# Fitting a helical minibinder to a BAH domain-containing protein

How can a helix, with its regularly spaced side chains, match a surface that mixes aromatic rings, positive charges and exposed loop backbone? This site on a BAH domain-containing protein from Pentapetalae poses that problem. Covering a nonpolar group releases water and is usually favorable, while covering a polar group is costly unless it receives a new partner.

The target sequence is: MAKPKAPRRTLDSYTVKHINKTIRAGDCVLMRPSDQSKPSYVAKIDRIEADGRGANVKVHVRWYYRPEESIGGRRQFHGSKEVFLSDHFDVQSADTIEGKCTVHTFKSYTKLDAVGNEDFFCRFEYNSSTGAFDPDRVAVYVLQVRDALQP

The starting minibinder has 69 residues: NEDLEEFLKGFSLEELDKGLDEFQEFVAEIIKENGPKIKESKLEELQDIENAFYAAFFKKLDEKQAEAQ

Predicted starting complex, target first:
Amino acid sequence: MAKPKAPRRTLDSYTVKHINKTIRAGDCVLMRPSDQSKPSYVAKIDRIEADGRGANVKVHVRWYYRPEESIGGRRQFHGSKEVFLSDHFDVQSADTIEGKCTVHTFKSYTKLDAVGNEDFFCRFEYNSSTGAFDPDRVAVYVLQVRDALQP
Amino acid sequence: NEDLEEFLKGFSLEELDKGLDEFQEFVAEIIKENGPKIKESKLEELQDIENAFYAAFFKKLDEKQAEAQ
């Protein structure tokens, strides 16, 4: 019997043809929503893989959640372009990528003169199972209180 | 607090940013001075005040960024 085909391999970069943009691990991207009435999903690329022929390109992503997508929902103290970096990992076809985006730090975002559809910011990591945020400001205050006590 | 949010609407982005920093320093001083005796419900109240600052700040930021377009 012939040897098995080469295993899938990690690419350093990939040019997504339909948007003519090159992506790399660490880039943030907008991805096609499952429901056309919804805004694009926001994701961070962990790695890019292809088959042994360099085809069937897939991205391993970590999802950002919009406040509306979180258990607690959108609150007045959330920014309109705020997203949360979740613990939800996934594998998607590179063909679902609609464009690149930038997820800024909070301070960088506040300094932008103009904000495009591709600009977001993130302050918190988000646990999709529990709805908990990191940092949790109340939990930080509680730990500071405990640290003030003798062991 | 709705009364605090209404009060904060009158401040600029710069004033809200500074006020947030000062409030966070104030909380740190309270914890340092009263740590073992602070109830968790008080810490939650302090977080609600911080959230009011953020709500006012983001409203003002959106207005500024929309005007820049």

All structures and binding outcomes described here are computed rather than measured in an experiment.

At the start, the binder's third helix supplies most of the interface. Its Tyr54, Phe57, Phe58 and Leu61 cover a patch formed by the target's loop residue Phe77 and helical residues Phe106, Tyr109 and Thr110. The binder's second helix reaches another target helix at Tyr141 and Val145. Each step edits the working design, meaning the best design so far, and is judged against it.

## Step 1: p.Ile31Lys/p.Ala55Ser

In the p.Ile31Lys/p.Ala55Ser variant, predicted recognition of the target is far poorer than in the working design. Beforehand, binder Ile31 rests against target Tyr141 and Val145, and binder Ala55 against target Gln76. Afterward, the binder cannot be placed reliably. Putting a charged lysine into a nonpolar contact is a plausible cause, but the added serine hydroxyl may also contribute. Neither edit is kept.

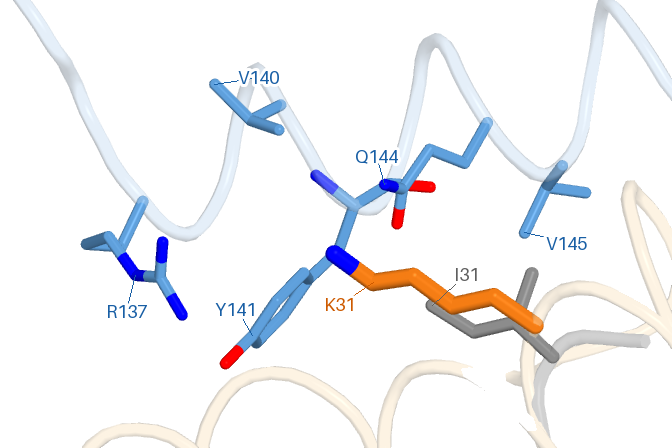
The p.Ile31Lys variant is laid onto the earlier pose, with the old side chain gray, the new one orange, and target residues, including Tyr141 and Val145, blue. Here and below, any dashes link polar atoms that lie close in one sampled model; the text goes by what most predictions agree on, which may be fewer bonds.

## Step 2: p.Tyr54Glu

Here's the takeaway for p.Tyr54Glu: predicted binding deteriorates sharply. The ring of binder Tyr54 lies against target Phe77 and Phe106, whereas the glutamate variant yields no dependable model of the complex. Glutamate probably covers those rings poorly, and its carboxylate is costly to remove from water. Tyrosine stays.

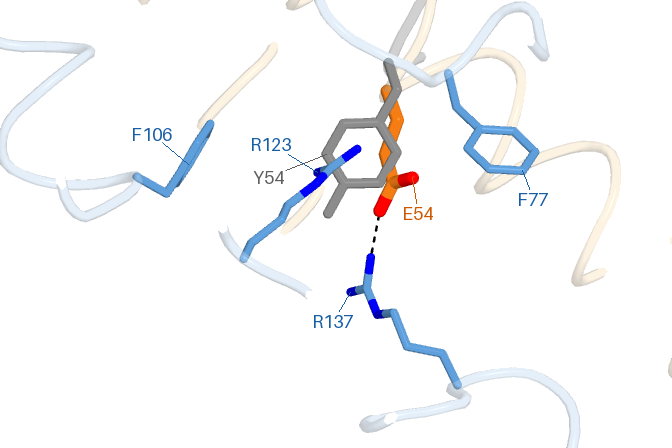
The p.Tyr54Glu edit is shown with target Phe77, Phe106, Arg123 and Arg137.

## Step 3: p.Tyr54Arg

For the p.Tyr54Arg variant, binding to the target is expected to weaken greatly. The tyrosine that covers target Phe77 and Phe106 is gone again, and the binder's placement becomes uncertain. Arginine can stack on aromatic rings, but here it may be repelled by nearby target Arg123 and Arg137. Neither charge appears to suit this position, and the edit is dropped.

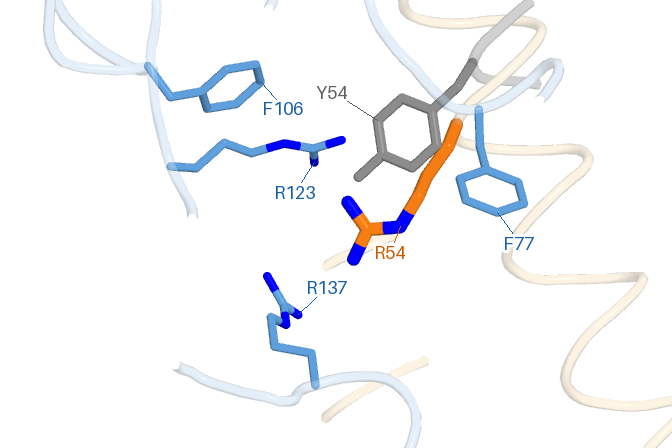
The p.Tyr54Arg edit appears among target Phe77, Phe106, Arg123 and Arg137.

## Step 4: p.Tyr54Phe

The edit under evaluation is p.Tyr54Phe, and the result is predicted to bind about as tightly as the working design. Phenylalanine meets target Phe77 and Phe106 just as tyrosine does. Together with the charged replacements, this suggests that the ring matters at binder position 54 and the hydroxyl is dispensable. With no clear gain, the working design retains Tyr54.

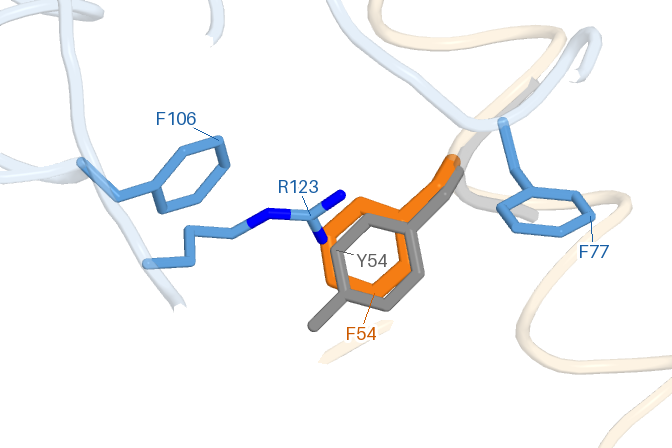
The p.Tyr54Phe edit is drawn beside target Phe77, Phe106 and Arg123.

## Step 5: p.Leu61Phe/p.Asp62Glu

The computed affinity conferred by p.Leu61Phe/p.Asp62Glu exceeds that of the working design. On the binder's third helix, Phe61 preserves leucine's contacts with target Tyr109 and Thr110 and also reaches Val115. Binder Glu62 retains aspartate's hydrogen bond to target Ser80, adds one to that residue's backbone, and nestles against it.

Nearby, binder Gln65 trades its packing against target Tyr109 for Ala114 and gains a hydrogen bond to the Val115 backbone, while binder Gln69 loses its own bond there. The greater reach of both new side chains may help them meet the target's loops, although their contributions cannot be separated. Both edits enter the working design.

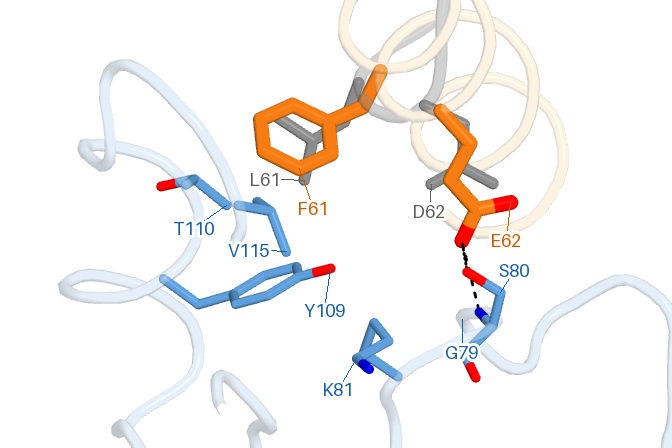
The p.Leu61Phe/p.Asp62Glu edits are shown with target residues including Ser80, Tyr109, Thr110 and Val115.

## Step 6: p.Pro36Gly

Introduced into the working design, p.Pro36Gly produces essentially no net change in predicted binding. Pro36 sits in a binder loop without a lasting target contact, and the more flexible glycine only grazes target Val138. Elsewhere, binder Ala28 replaces Ile31 against target Val145, and binder Gln47 loses contact with target Val138. These small rearrangements may cancel out. The edit is not adopted at this step.

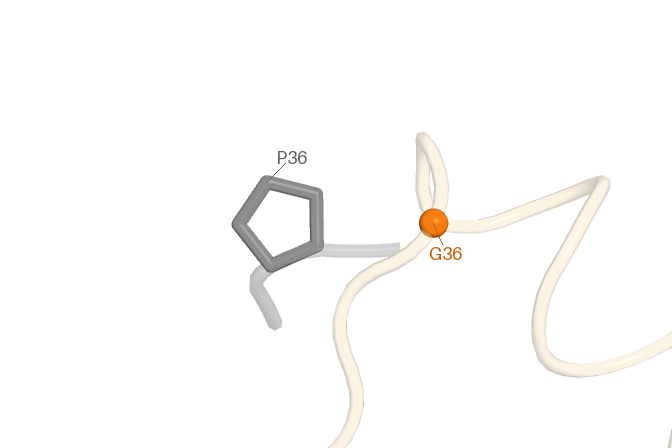
The p.Pro36Gly site is shown with the old binder laid onto the new pose and no target residue close enough to draw.

## Step 7: p.Glu50Pro/p.Phe58Tyr

In the p.Glu50Pro/p.Phe58Tyr variant, modelled recognition of the target is much poorer than in the working design. Before the edits, binder Glu50 forms a salt bridge with target Arg137, and binder Phe58 fits among target Phe77, His78, Gly79, Phe106 and Phe121. No trustworthy arrangement emerges afterward. Proline removes the charge and lacks the backbone hydrogen needed within a helix, while tyrosine's hydroxyl could crowd a snug pocket. Either could explain the loss, and both are discarded.

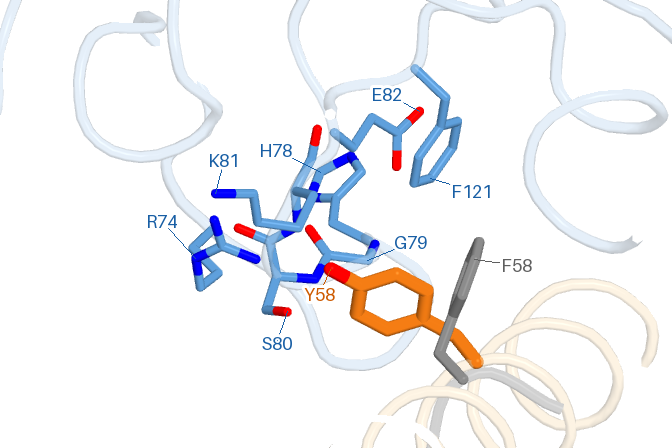
The p.Phe58Tyr edit is laid onto the earlier pose near target residues including His78, Gly79 and Phe121.

## Step 8: p.Asp17Leu

The takeaway for p.Asp17Leu is that predicted binding improves. Asp17, on the binder's second helix, forms a salt bridge with target Lys107. Leucine gives this up and instead lies against target Phe106 and Thr110, the same residues that binder Phe57 meets. An exposed salt bridge often contributes little because water competes for both charges, so extending the nonpolar patch is probably the better exchange. Leu17 is carried forward.

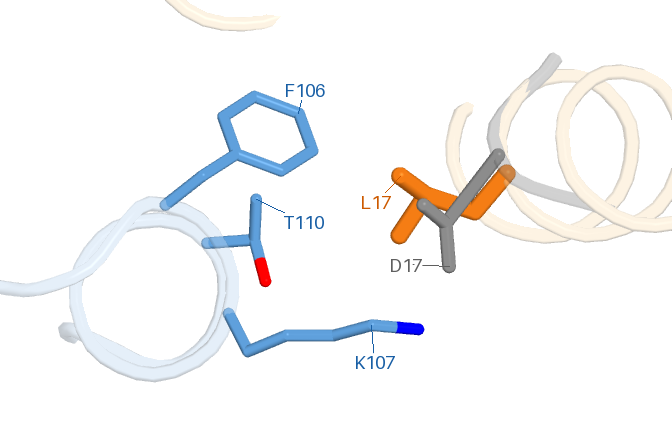
The p.Asp17Leu edit is shown with target Phe106, Lys107 and Thr110.

## Step 9: p.Asn51Glu/p.Phe57Ile

For the p.Asn51Glu/p.Phe57Ile variant, binding is predicted to deteriorate. Binder position 51 still touches target Phe77, though it now carries a charge. Binder Ile57 keeps phenylalanine's contact with target Phe106 but loses Thr110, while binder Phe58 gains a contact with target Arg123. Reduced coverage by the smaller, branched isoleucine may be responsible, as may the carboxylate beside an aromatic ring. The pair is set aside.

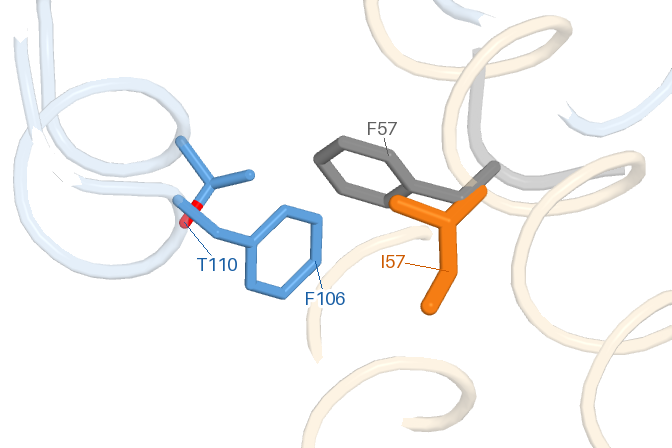
The p.Phe57Ile edit is drawn beside target Phe106 and Thr110.

## Step 10: p.Glu62His

With p.Glu62His under evaluation, the result is a looser predicted binder than the working design. Binder Glu62 hydrogen-bonds to both the side chain and backbone of target Ser80, but histidine only brushes that residue. Its rigid ring probably cannot reproduce the bonding geometry of a carboxylate. Binder Tyr54 registers a renewed contact with target Phe77, apparently too little to compensate. Glu62 remains.

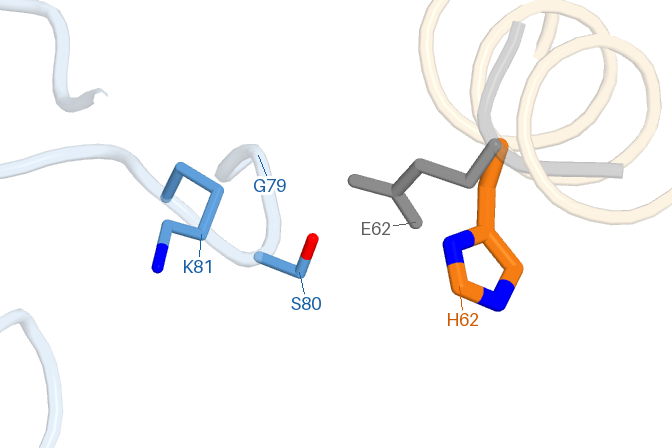
The p.Glu62His edit appears with target Gly79, Ser80 and Lys81.

## Step 11: p.Val27Ala/p.Pro36Gly

The predicted affinity conferred by p.Val27Ala/p.Pro36Gly surpasses that of the working design. By this stage, Val27 on the binder's second helix no longer holds its initial contact with target Tyr141, and alanine restores it. In the binder loop, Pro36 now touches target Leu149, whereas glycine has no consistent partner.

A smaller side chain may let the helix settle closer to the tyrosine ring. The neutral result for p.Pro36Gly alone points toward alanine, but it comes from an earlier working design, and the two edits may cooperate. Both are kept.

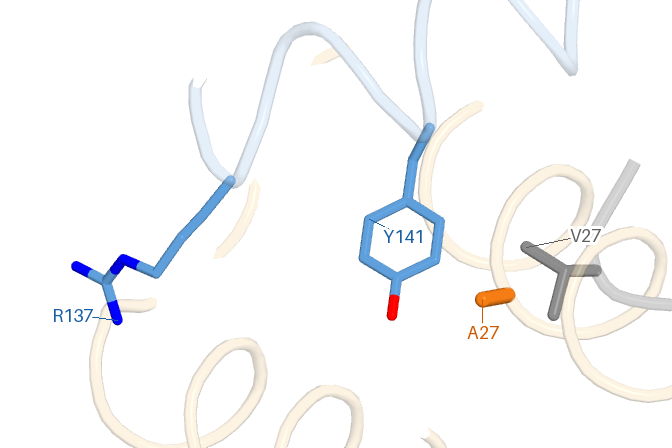
The p.Val27Ala edit is shown with target Arg137 and Tyr141.

## Step 12: p.Leu43Ala/p.Lys64Glu

Introduced into the working design, p.Leu43Ala/p.Lys64Glu leaves computed binding about where it is. Leu43, on the binder's third helix, only skims target Arg137 and Val138, and alanine settles against Val138. Binder position 64 has no stable target partner with either charge. Both positions seem peripheral, and neither edit is retained.

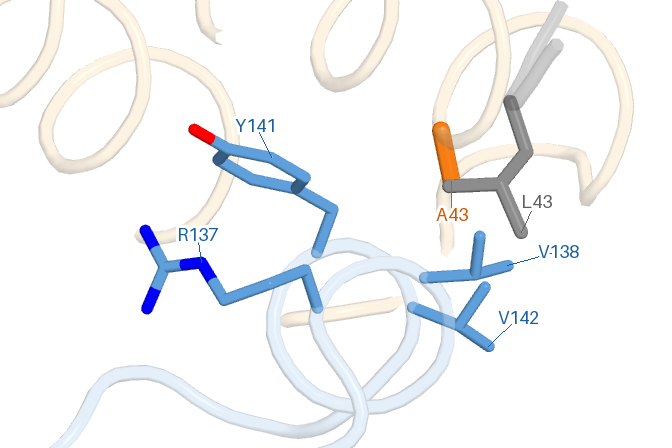
The p.Leu43Ala edit is drawn with target Arg137, Val138, Tyr141 and Val142.

## Step 13: p.Leu43Ala

In the p.Leu43Ala variant, predicted recognition roughly equals that of the working design. The binder shifts on the target, and Ala43 meets target Val142 in place of leucine's faint contacts with Arg137 and Val138. This suggests that the previous pair hides no large opposing effects, and that a new contact need not bring a gain. Leu43 stays.

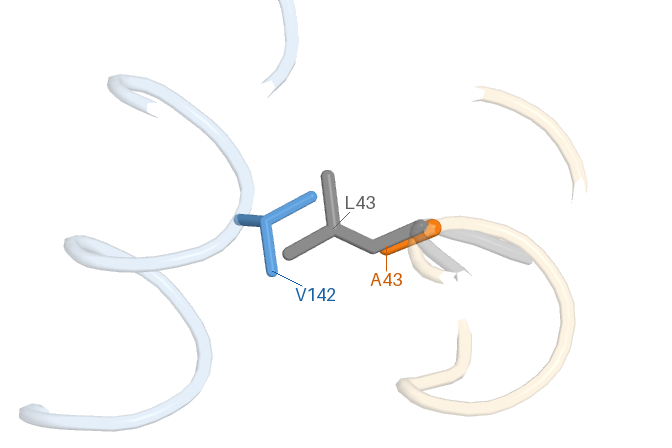
The p.Leu43Ala edit is shown near target Val142, with the old binder laid onto the new pose.

## Step 14: p.Glu44Met/p.Tyr54Arg

Here's the takeaway for p.Glu44Met/p.Tyr54Arg: modelled binding falls steeply. Binder position 44 makes no sustained target contact before or after. Binder Tyr54, however, now lies against target Phe77, Phe106 and Arg123. Arginine loses both aromatic partners and keeps only Arg123, bringing two positive charges together. Since p.Tyr54Arg alone also causes a large predicted loss, it is the likely cause here. Both edits are dropped.

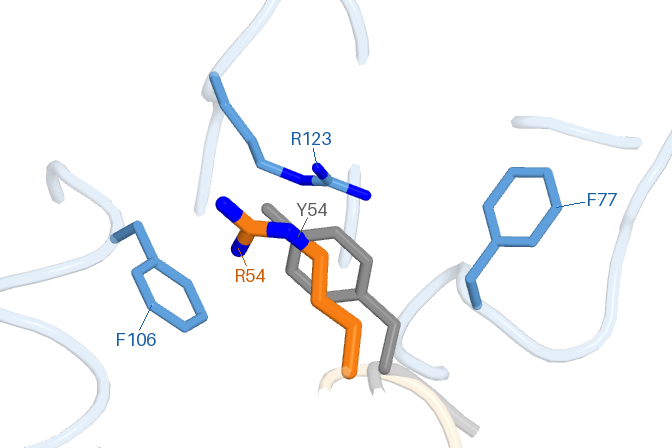
The p.Tyr54Arg edit appears beside target Phe77, Phe106 and Arg123.

## Step 15: p.Gln24Val/p.Glu62Gln

For the p.Gln24Val/p.Glu62Gln variant, binding is expected to weaken. Gln24, on the binder's second helix, lightly touches target Tyr141 and Gln144, and valine makes firmer contact with Gln144. Meanwhile, binder Gln62 loses glutamate's hydrogen bonds to target Ser80 and scarcely reaches it. The lost bonds are a plausible explanation, though this pair alone cannot establish it. The working design is unchanged.

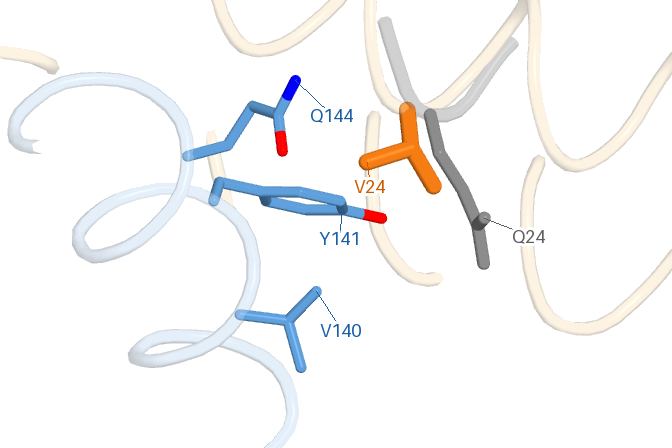
The p.Gln24Val edit is shown with target Val140, Tyr141 and Gln144.

## Step 16: p.Glu62Gln

Now p.Glu62Gln is evaluated alone, and the variant is predicted to bind more loosely than the working design. Binder Glu62's hydrogen bonds and packing with target Ser80 disappear, and glutamine finds no regular partner. This edit is therefore enough to cause a loss without p.Gln24Val. Glutamine has nearly the same length as glutamate, so the charged carboxylate, a stronger hydrogen-bond acceptor, is probably what matters. Glu62 is retained.

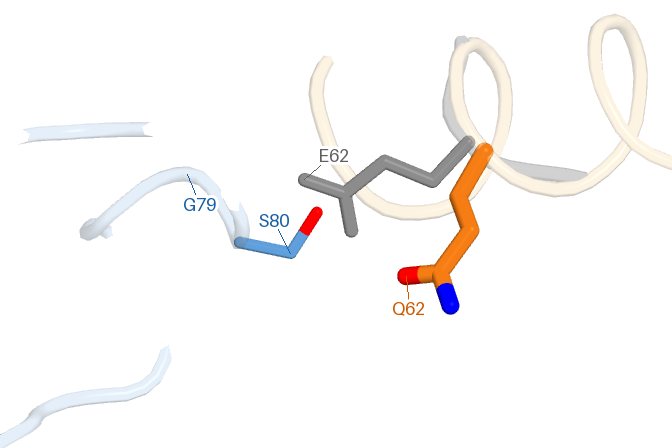
The p.Glu62Gln edit is drawn beside target Gly79 and Ser80.

## The resulting design

The best design overall emerges from step 11 and carries p.Asp17Leu/p.Val27Ala/p.Pro36Gly/p.Leu61Phe/p.Asp62Glu. Its predicted binding is far better than that of the starting design, and its interface is modelled with confidence.

Its sequence is: NEDLEEFLKGFSLEELLKGLDEFQEFAAEIIKENGGKIKESKLEELQDIENAFYAAFFKKFEEKQAEAQ

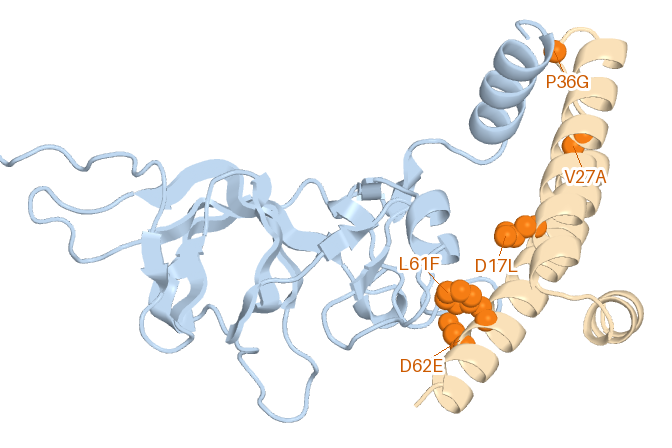
The whole final complex shows the target in pale blue and the binder in pale orange, with side chains that differ from the start as orange spheres.

## What this target wants from a binder

The predictions favor an aromatic face on the binder's third helix. Position 54 accepts tyrosine or phenylalanine against target Phe77 and Phe106. Binder Phe58 sits between the target's Phe77 loop, Phe106 and Phe121, while binder Phe57 and Phe61 continue the coverage across target Phe106, Tyr109, Thr110 and Val115. At binder position 17, a leucine that extends this patch is preferred to a salt-bridging aspartate.

At the polar edge, the models favor glutamate at binder position 62 to hold target Ser80, with binder Gln65 bonding to the backbone of target Asp113 and Val115. Around target Tyr141, they place nonpolar Ala27 and Ile31 from the binder, though alanine's benefit is seen only alongside Gly36. In the final model, binder Glu50 hydrogen-bonds to that tyrosine, and binder Glu40 pairs with target Arg137. Binder positions 43 and 64 tolerate the replacements tried.

The predictions argue most directly against a charged residue at binder position 54 and against histidine or glutamine at 62. Lysine at 31, proline at 50, isoleucine at 57 and tyrosine at 58 also merit caution, although each is tested only as part of a pair.